# A nanobody at the surface of choline kinase

The target is choline kinase from Campylobacterales, or possibly one domain of it. The site combines a largely hydrophobic helical face with neighbouring loops and several acidic side chains.

Target sequence: MTKKQLQQHNIFENEKLLSFKLLKNQGFCNINYLLKTSKKRYLVRVFKNDSTVNISREFEFKVQKKAFKKGIAGRPQFLDNNKTFMVCEYLNGVHKYKLSKKELKNLVKTIKKLHSIKVQTKKLNLKEELKKYNHLSSKKAKKSILALNKEIKNLTAYKKQLVCSHHDLNPKNIIFNKNRIKFIDWEYTSISDCFFDLATICCEFDLTKKEERILLKTYFRKIVKKDIKKLDCYKNIYNQICKLWFISLEYNQGIKCQKN

Starting nanobody: EVQLVESGGGLVQPGGSLTLSCAASGFSGDLLKMAWYRQAPGKKRELVAGILNGKRYIYDDSVKGRFTISRDNAKNSVYLQMNSLRAEDTAVYYCARSLGQNILFMRFVWGQGTLVTVSS

Here is the predicted structure of the unmutated complex.
Amino acid sequence: MTKKQLQQHNIFENEKLLSFKLLKNQGFCNINYLLKTSKKRYLVRVFKNDSTVNISREFEFKVQKKAFKKGIAGRPQFLDNNKTFMVCEYLNGVHKYKLSKKELKNLVKTIKKLHSIKVQTKKLNLKEELKKYNHLSSKKAKKSILALNKEIKNLTAYKKQLVCSHHDLNPKNIIFNKNRIKFIDWEYTSISDCFFDLATICCEFDLTKKEERILLKTYFRKIVKKDIKKLDCYKNIYNQICKLWFISLEYNQGIKCQKN
Amino acid sequence: EVQLVESGGGLVQPGGSLTLSCAASGFSGDLLKMAWYRQAPGKKRELVAGILNGKRYIYDDSVKGRFTISRDNAKNSVYLQMNSLRAEDTAVYYCARSLGQNILFMRFVWGQGTLVTVSS
Repeated sequence: MTKKQLQQHNIFENEKLLSFKLLKNQGFCNINYLLKTSKKRYLVRVFKNDSTVNISREFEFKVQKKAFKKGIAGRPQFLDNNKTFMVCEYLNGVHKYKLSKKELKNLVKTIKKLHSIKVQTKKLNLKEELKKYNHLSSKKAKKSILALNKEIKNLTAYKKQLVCSHHDLNPKNIIFNKNRIKFIDWEYTSISDCFFDLATICCEFDLTKKEERILLKTYFRKIVKKDIKKLDCYKNIYNQICKLWFISLEYNQGIKCQKN
Repeated sequence: EVQLVESGGGLVQPGGSLTLSCAASGFSGDLLKMAWYRQAPGKKRELVAGILNGKRYIYDDSVKGRFTISRDNAKNSVYLQMNSLRAEDTAVYYCARSLGQNILFMRFVWGQGTLVTVSS
């Protein structure tokens, strides 16, 4: 991907490309570039290989566009016709790992906007997603799989509240700019219970029980005992998946770091 | 570009202590999920301790009460404090880090390892 190739694209016909730089901080799914033009900055995401993750780049672009219209995402400018890269608005802001009460309320209000997005796509099936751990044979793994399956069974006691869920609301995917909050990395978005994203926030920000009540009151406008229990069930599922992930690394080789 | 560098290994007597460090570079300036694993000669790799976001910790039963994992986000580093060391703790210790993937689709990278020998 070169500056010349990008300059020829008609979305830049009224902008002069000034610089196109590889960002040093790269993920596995994308090669990220900062593109500066005479008018603004863009993030260019070149897709490495999405065969290991079931992602429709068309759906990602569509849902991010809807999220942009609600003020909670950066504008997706262009999806390559061959689905090899995407150009997005570059977002300014900071990540936060601890939240004030005001920031927590604002985050939950932003999640309500996310969950109001109307899309048609597949539903998350937690039981199906977790079958990949069934081959783990250690006593430790079997104990964790059993605990996880029990928690998933417990979900049948609760009303299903299906929404457009981000599924990746960790601190690095949440950008704070003054009072505004925007989400990035929409590639895992699908339909699931609203408590998935809520429990993710509880776990990833290490919320206290008092803060969890603030979260529930902000999201539902009231606190009911059944919602507290449902949140606890989804938090337990989240934490058990994290444990199984760590246990699974005993069996897998990752990408090794190289010494310089 | 992604690098994890372990340090702090060495020779120590039974009952002694060591602190292992894992410095991360080439990542966005956040520590998501990191863990320590060890591999003794002729044995398979095993999870020792893990740290999730925030203050959520996982320990193998064999090290509970003796080992403590901690994190310094300012230094982009994770530590393993090992106390009351035993001969069976002798192994190469590796750190691993998630690459910020979704919890259902996590991927990881390993460091090169640091040797810990517990011997009189």

All structures and outcomes here are computed predictions about the interface, and none is measured. Residues are numbered sequentially along each chain, without an antibody numbering scheme. Each variant is built from and compared with the incumbent, the best design so far.

## The helical face and its rim

Q: Do A35Y and F108L together favour predicted binding or disfavour it?

A: They strongly disfavour it. Binder Ala35 in CDR1 originally rests against target Phe246, and binder Phe108 in CDR3 against target Trp245 and Leu249. The variant cannot be placed reliably, so its contacts are unknown. Tyrosine may crowd the helix, or leucine may cover it poorly, but neither edit can be blamed alone.

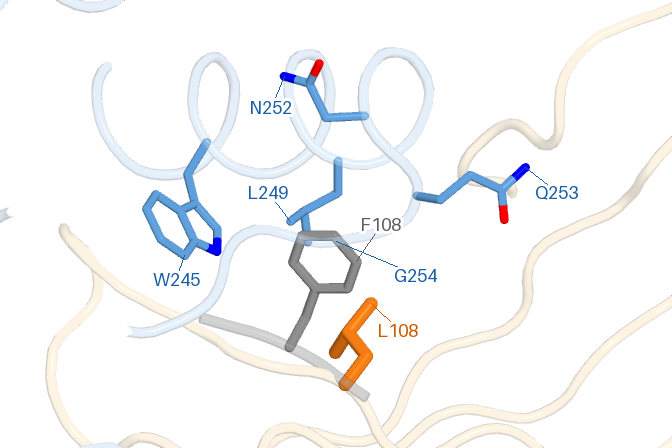
F108L is shown near target Trp245 and Leu249, with the old side chain gray, the new one orange and target residues blue. These views use one predicted model apiece and draw its polar contacts as dashes; the text counts only contacts that most of the models share.

Q: With S28T, is the binder predicted to become less sticky toward the target?

A: No, about equally sticky, so the incumbent stays. Binder Ser28 in CDR1 hydrogen-bonds to target Asn25, which threonine only grazes. Gains elsewhere, including a salt bridge from binder Arg107 to target Asp50, may offset that loss.

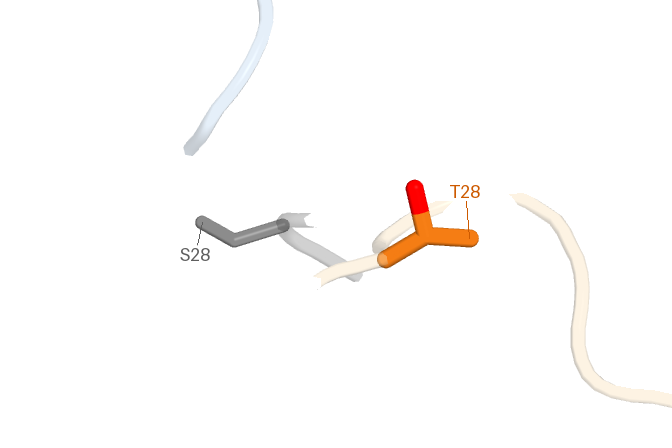
S28T is shown with the old binder laid onto the new pose and no target residue close enough to draw.

Q: Claim: the K55Y variant is a better predicted binder than the incumbent. Agree or disagree?

A: Disagree; it is about equal and is not kept. Binder Lys55 in CDR2 hardly reaches target Asp206, whereas tyrosine lies against target Lys98 and Asp206. The added contact brings no evident benefit.

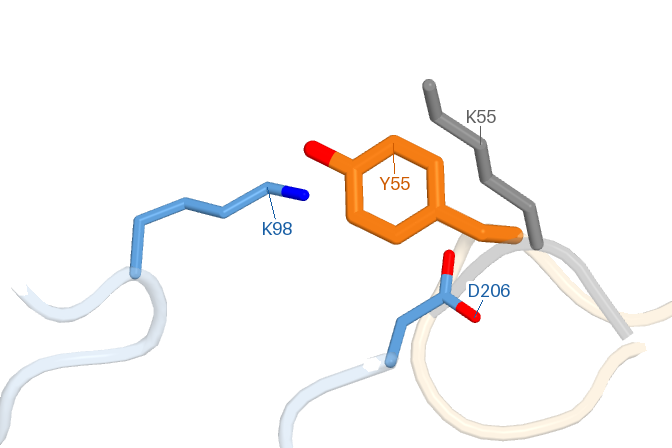
K55Y is shown with target Lys98 and Asp206.

## CDR3 and CDR1 among the target's aromatics

Q: Does I103Y favour modelled binding or disfavour it?

A: It disfavours it. Binder Ile103 in CDR3 nestles among target Tyr238, Ile241 and Cys242. Tyrosine only brushes target Tyr133, Ile241 and Trp245, and neighbouring binder Leu104 loses its hold on target Leu124 and Ile241. This hydrophobic pocket probably cannot accommodate the ring's shape.

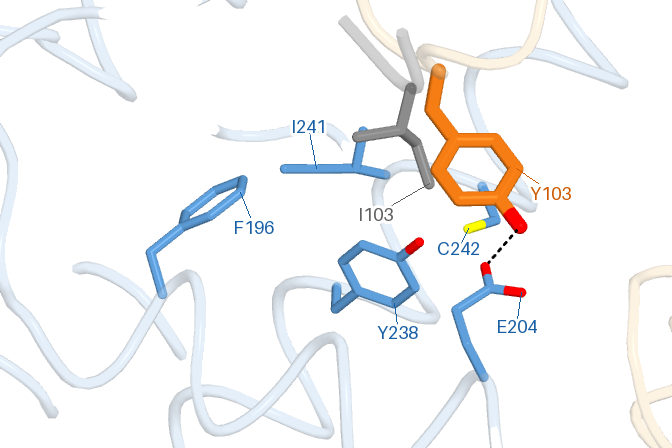
I103Y is shown with target Phe196, Tyr238, Ile241 and Cys242.

Q: With L31Y, is the binder expected to become less sticky?

A: No, it is predicted to be stickier, and L31Y is carried forward. Binder Leu31 in CDR1 has no consistent partner, while tyrosine settles against target Tyr97. The longer aromatic side chain plausibly spans a gap that leucine cannot. Binder Arg107 also trades contact with target Phe28 for a salt bridge to target Asp50.

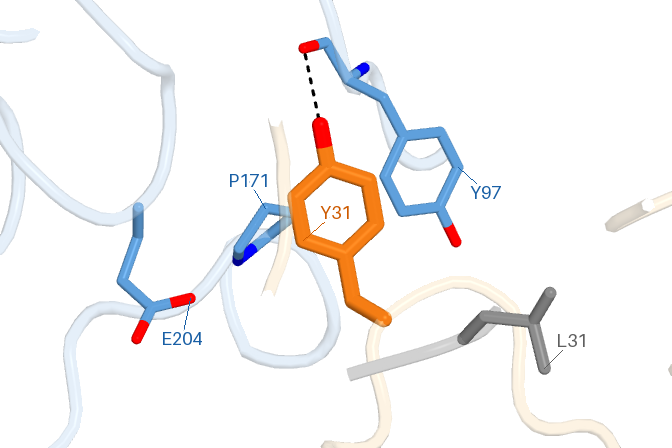
L31Y is shown with target Tyr97, Pro171 and Glu204.

Q: Claim: S98R improves on the incumbent's predicted binding. Agree or disagree?

A: Disagree; it is predicted to bind worse. Serine and arginine at this CDR3 position both lie against target Trp245, and contacts elsewhere are both gained and lost, so the contacts offer no clear explanation. A large charged group may be costly to bury here.

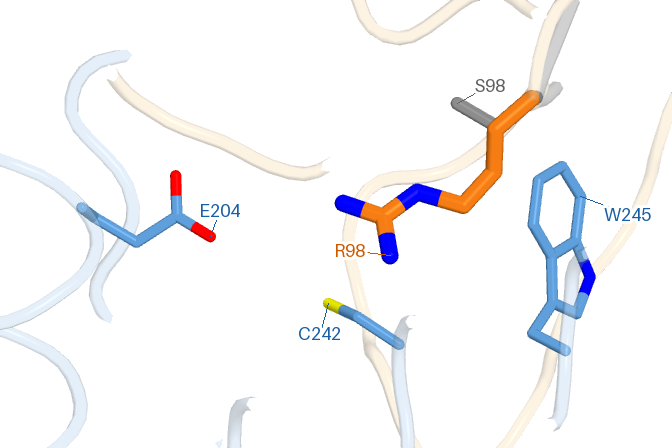
S98R is shown with target Glu204, Cys242 and Trp245.

Q: Do L104I and M106Q together favour computed binding or disfavour it?

A: They disfavour it. In CDR3, isoleucine keeps binder Leu104's backbone hydrogen bond to target Lys132 but gives up its contacts with target Leu124 and Ile241. Glutamine meets target Trp245 as binder Met106 does, though it is more polar. The salt bridge from binder Lys33 to target Glu204 also disappears. Poorer hydrophobic fit is a plausible cause, but the two edits cannot be separated.

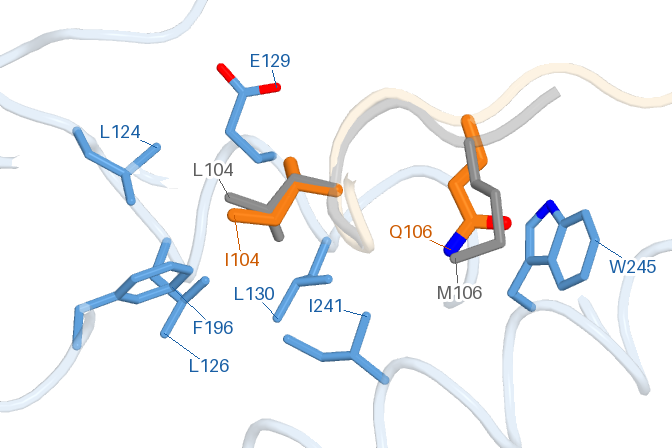
L104I and M106Q are shown with target Leu124, Leu126, Ile241 and Trp245.

## CDR2 and CDR3 around the helical face

Q: With N53H, does the modelled binder become less sticky?

A: No, about equally sticky, and the edit is not kept. Binder Asn53 in CDR2 hydrogen-bonds to target Glu204. Histidine bonds to target Asn239 instead and rests against target Cys203, Glu204 and Tyr238. Binder Arg56 meanwhile loses its hold on target Cys203, so gains and losses may cancel.

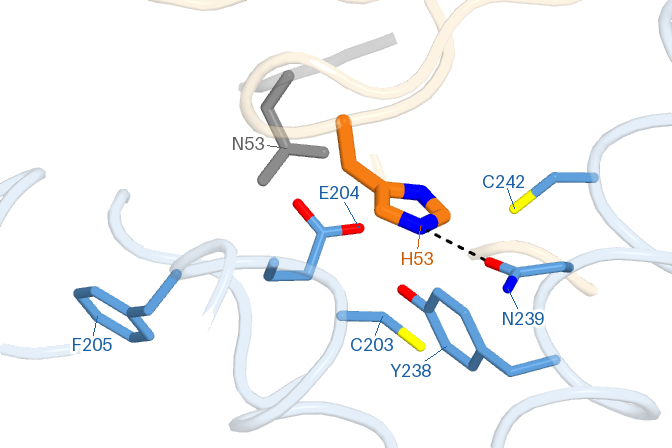
N53H is shown with target Cys203, Glu204, Tyr238 and Asn239.

Q: Claim: the I103L variant is expected to bind better than the incumbent. Agree or disagree?

A: Disagree; its predicted binding is worse. Leucine retains binder Ile103's contacts with target Tyr238 and Ile241 but loses target Cys242, and binder Arg45 and Arg56 lose hydrogen bonds. Leucine and isoleucine match in size and differ in branching, which suggests that the pocket is sensitive to shape.

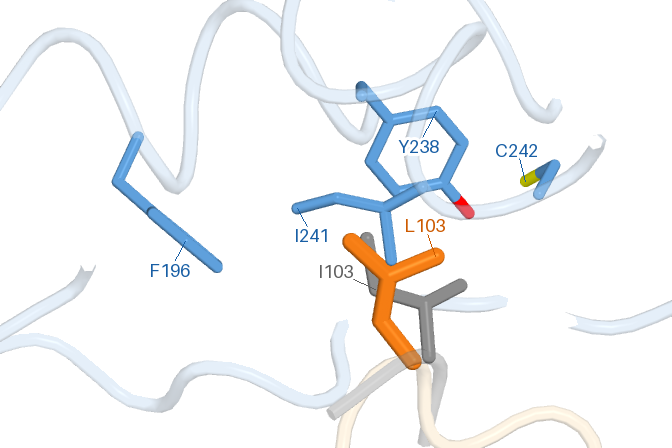
I103L is shown with target Phe196, Tyr238, Ile241 and Cys242.

Q: Does L99M favour predicted binding or disfavour it?

A: Neither, it seems, so leucine stays. Binder Leu99 in CDR3 sits against target Phe28 and Cys257, while methionine merely skims target Gln26. Binder Arg107 regains contact with target Phe28, perhaps compensating.

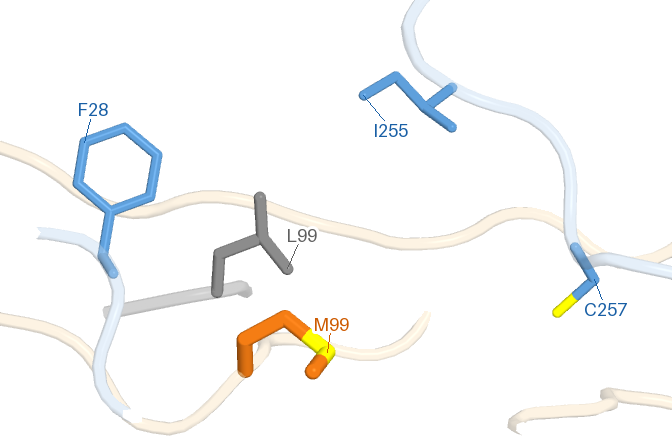
L99M is shown with target Phe28, Ile255 and Cys257.

Q: With F108N and V109I, is the binder predicted to become less sticky?

A: Yes, far less sticky. Binder Phe108 covers target Trp245, Phe246 and Leu249, and its backbone hydrogen-bonds to that of target Ile255. Asparagine keeps only the contacts with target Trp245 and Leu249. Binder position 109 makes glancing contact with either side chain, while binder framework residues Lys44, Arg45 and Leu47 lose interactions. Replacing a ring with a small amide on a hydrophobic surface is the likelier cause, although that edit is not isolated.

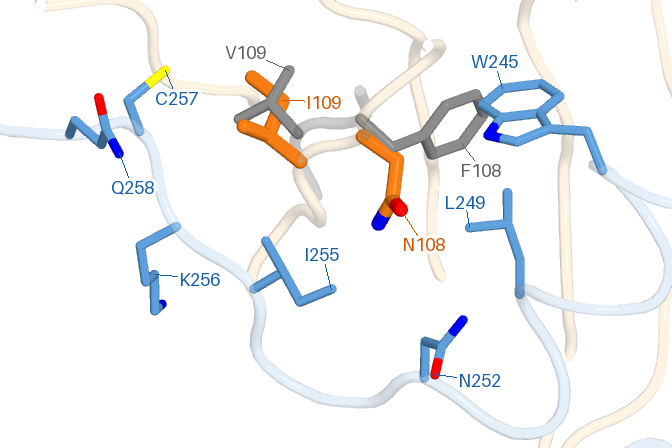
F108N and V109I are shown with target Trp245, Leu249, Ile255 and Lys256.

Q: Claim: N53G with I103V gives a better predicted binder than the incumbent. Agree or disagree?

A: Disagree; it is about equal, and neither edit is kept. Glycine gives up binder Asn53's hydrogen bond to target Glu204, but binder Arg56 forms a salt bridge to that glutamate. Valine preserves binder Ile103's contacts with target Tyr238, Ile241 and Cys242, possibly because it shares isoleucine's branching at the beta carbon.

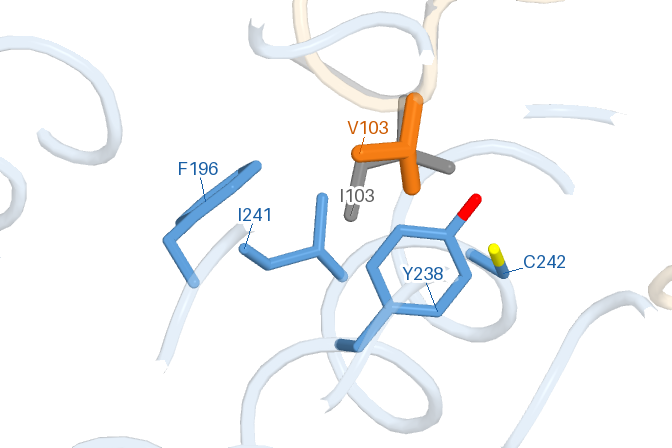
I103V is shown with target Phe196, Tyr238, Ile241 and Cys242.

## The target's flanking loops

Q: Do F27Y and R107S together favour modelled binding or disfavour it?

A: Neither, it seems, and the incumbent stays. Binder Phe27 in CDR1 leans on target Gln26 and Phe28, whereas tyrosine only grazes target Asn25 and Gln26. In CDR3, serine loses binder Arg107's salt bridge to target Asp50 but meets target Phe28. That bridge appears dispensable, at least in this pairing.

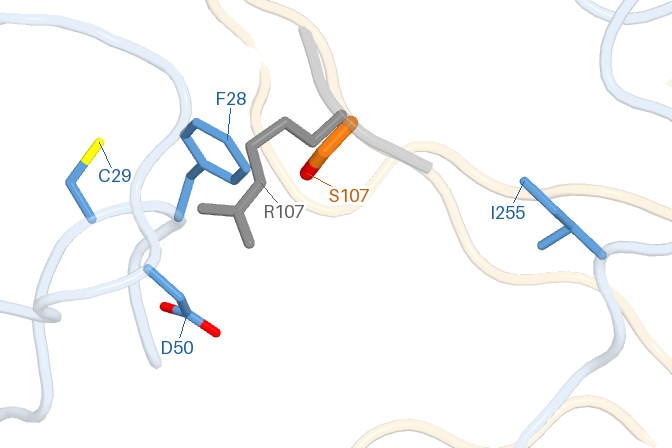
R107S is shown with target Phe28, Cys29, Asp50 and Ile255.

Q: With F105Y and F108Y, is the binder expected to become less sticky?

A: No, it is predicted to be stickier, and both CDR3 edits are kept. Binder Tyr105 retains phenylalanine's contacts with target Val53, Glu129 and Tyr188, adds target Ile255, and hydrogen-bonds to target Glu129. Binder Tyr108 leaves target Phe246 but keeps target Trp245, Leu249 and the backbone bond, while spreading onto target Gly254, Ile255 and Lys256. Binder Tyr37 now rests against target Phe246. Keeping the rings while adding hydroxyls plausibly suits a hydrophobic surface with polar edges, though neither edit earns the credit alone.

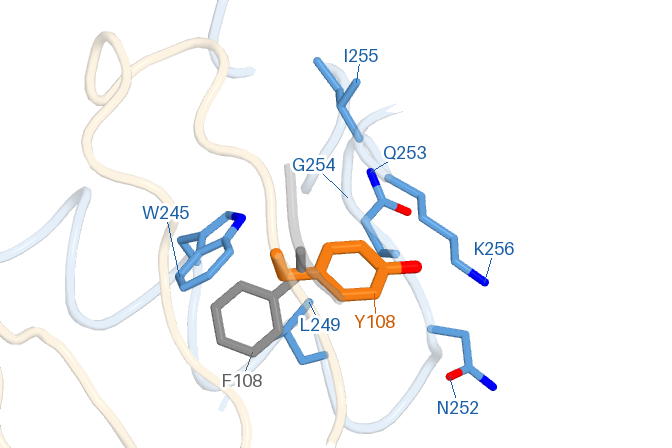
F108Y is shown with target Trp245, Leu249, Gly254, Ile255 and Lys256.

## The whole interface

The best design carries L31Y, F105Y and F108Y, and is predicted to bind far better than the starting nanobody, with a confidently modelled interface.

Final sequence: EVQLVESGGGLVQPGGSLTLSCAASGFSGDYLKMAWYRQAPGKKRELVAGILNGKRYIYDDSVKGRFTISRDNAKNSVYLQMNSLRAEDTAVYYCARSLGQNILYMRYVWGQGTLVTVSS

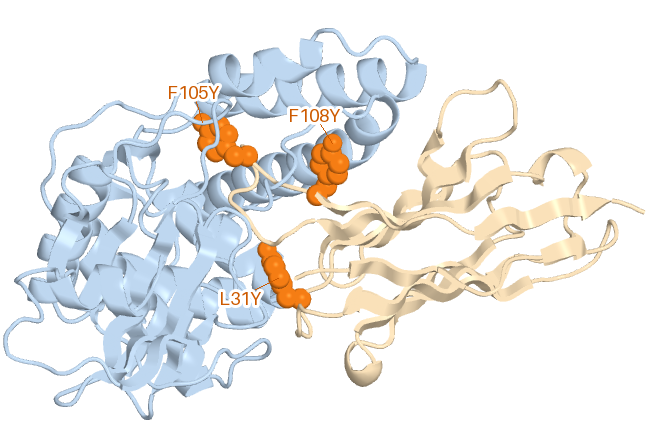
The final complex is shown with the target pale blue, the binder pale orange and the side chains changed by L31Y, F105Y and F108Y as orange spheres.

The predictions favour a binder whose CDR3 fits the target's hydrophobic helices closely. They point to a beta-branched residue at binder position 103 against target Tyr238, Ile241 and Cys242. Judging from paired edits, they also favour binder Leu104 with Met106, and Tyr105 with Tyr108. In CDR1 they favour binder Tyr31 against target Tyr97. Binder Ala35, Tyr37, Leu47 and Leu52 surround target Phe246, although their individual contributions are untested.

The edits tried at binder positions 27, 28, 53, 55, 99 and 107 make little predicted difference. The predictions argue against tyrosine or leucine at binder position 103, arginine at 98, and L104I combined with M106Q. Above all, they suggest keeping an aromatic ring at binder position 108, since the largest losses come from the two paired variants that remove it.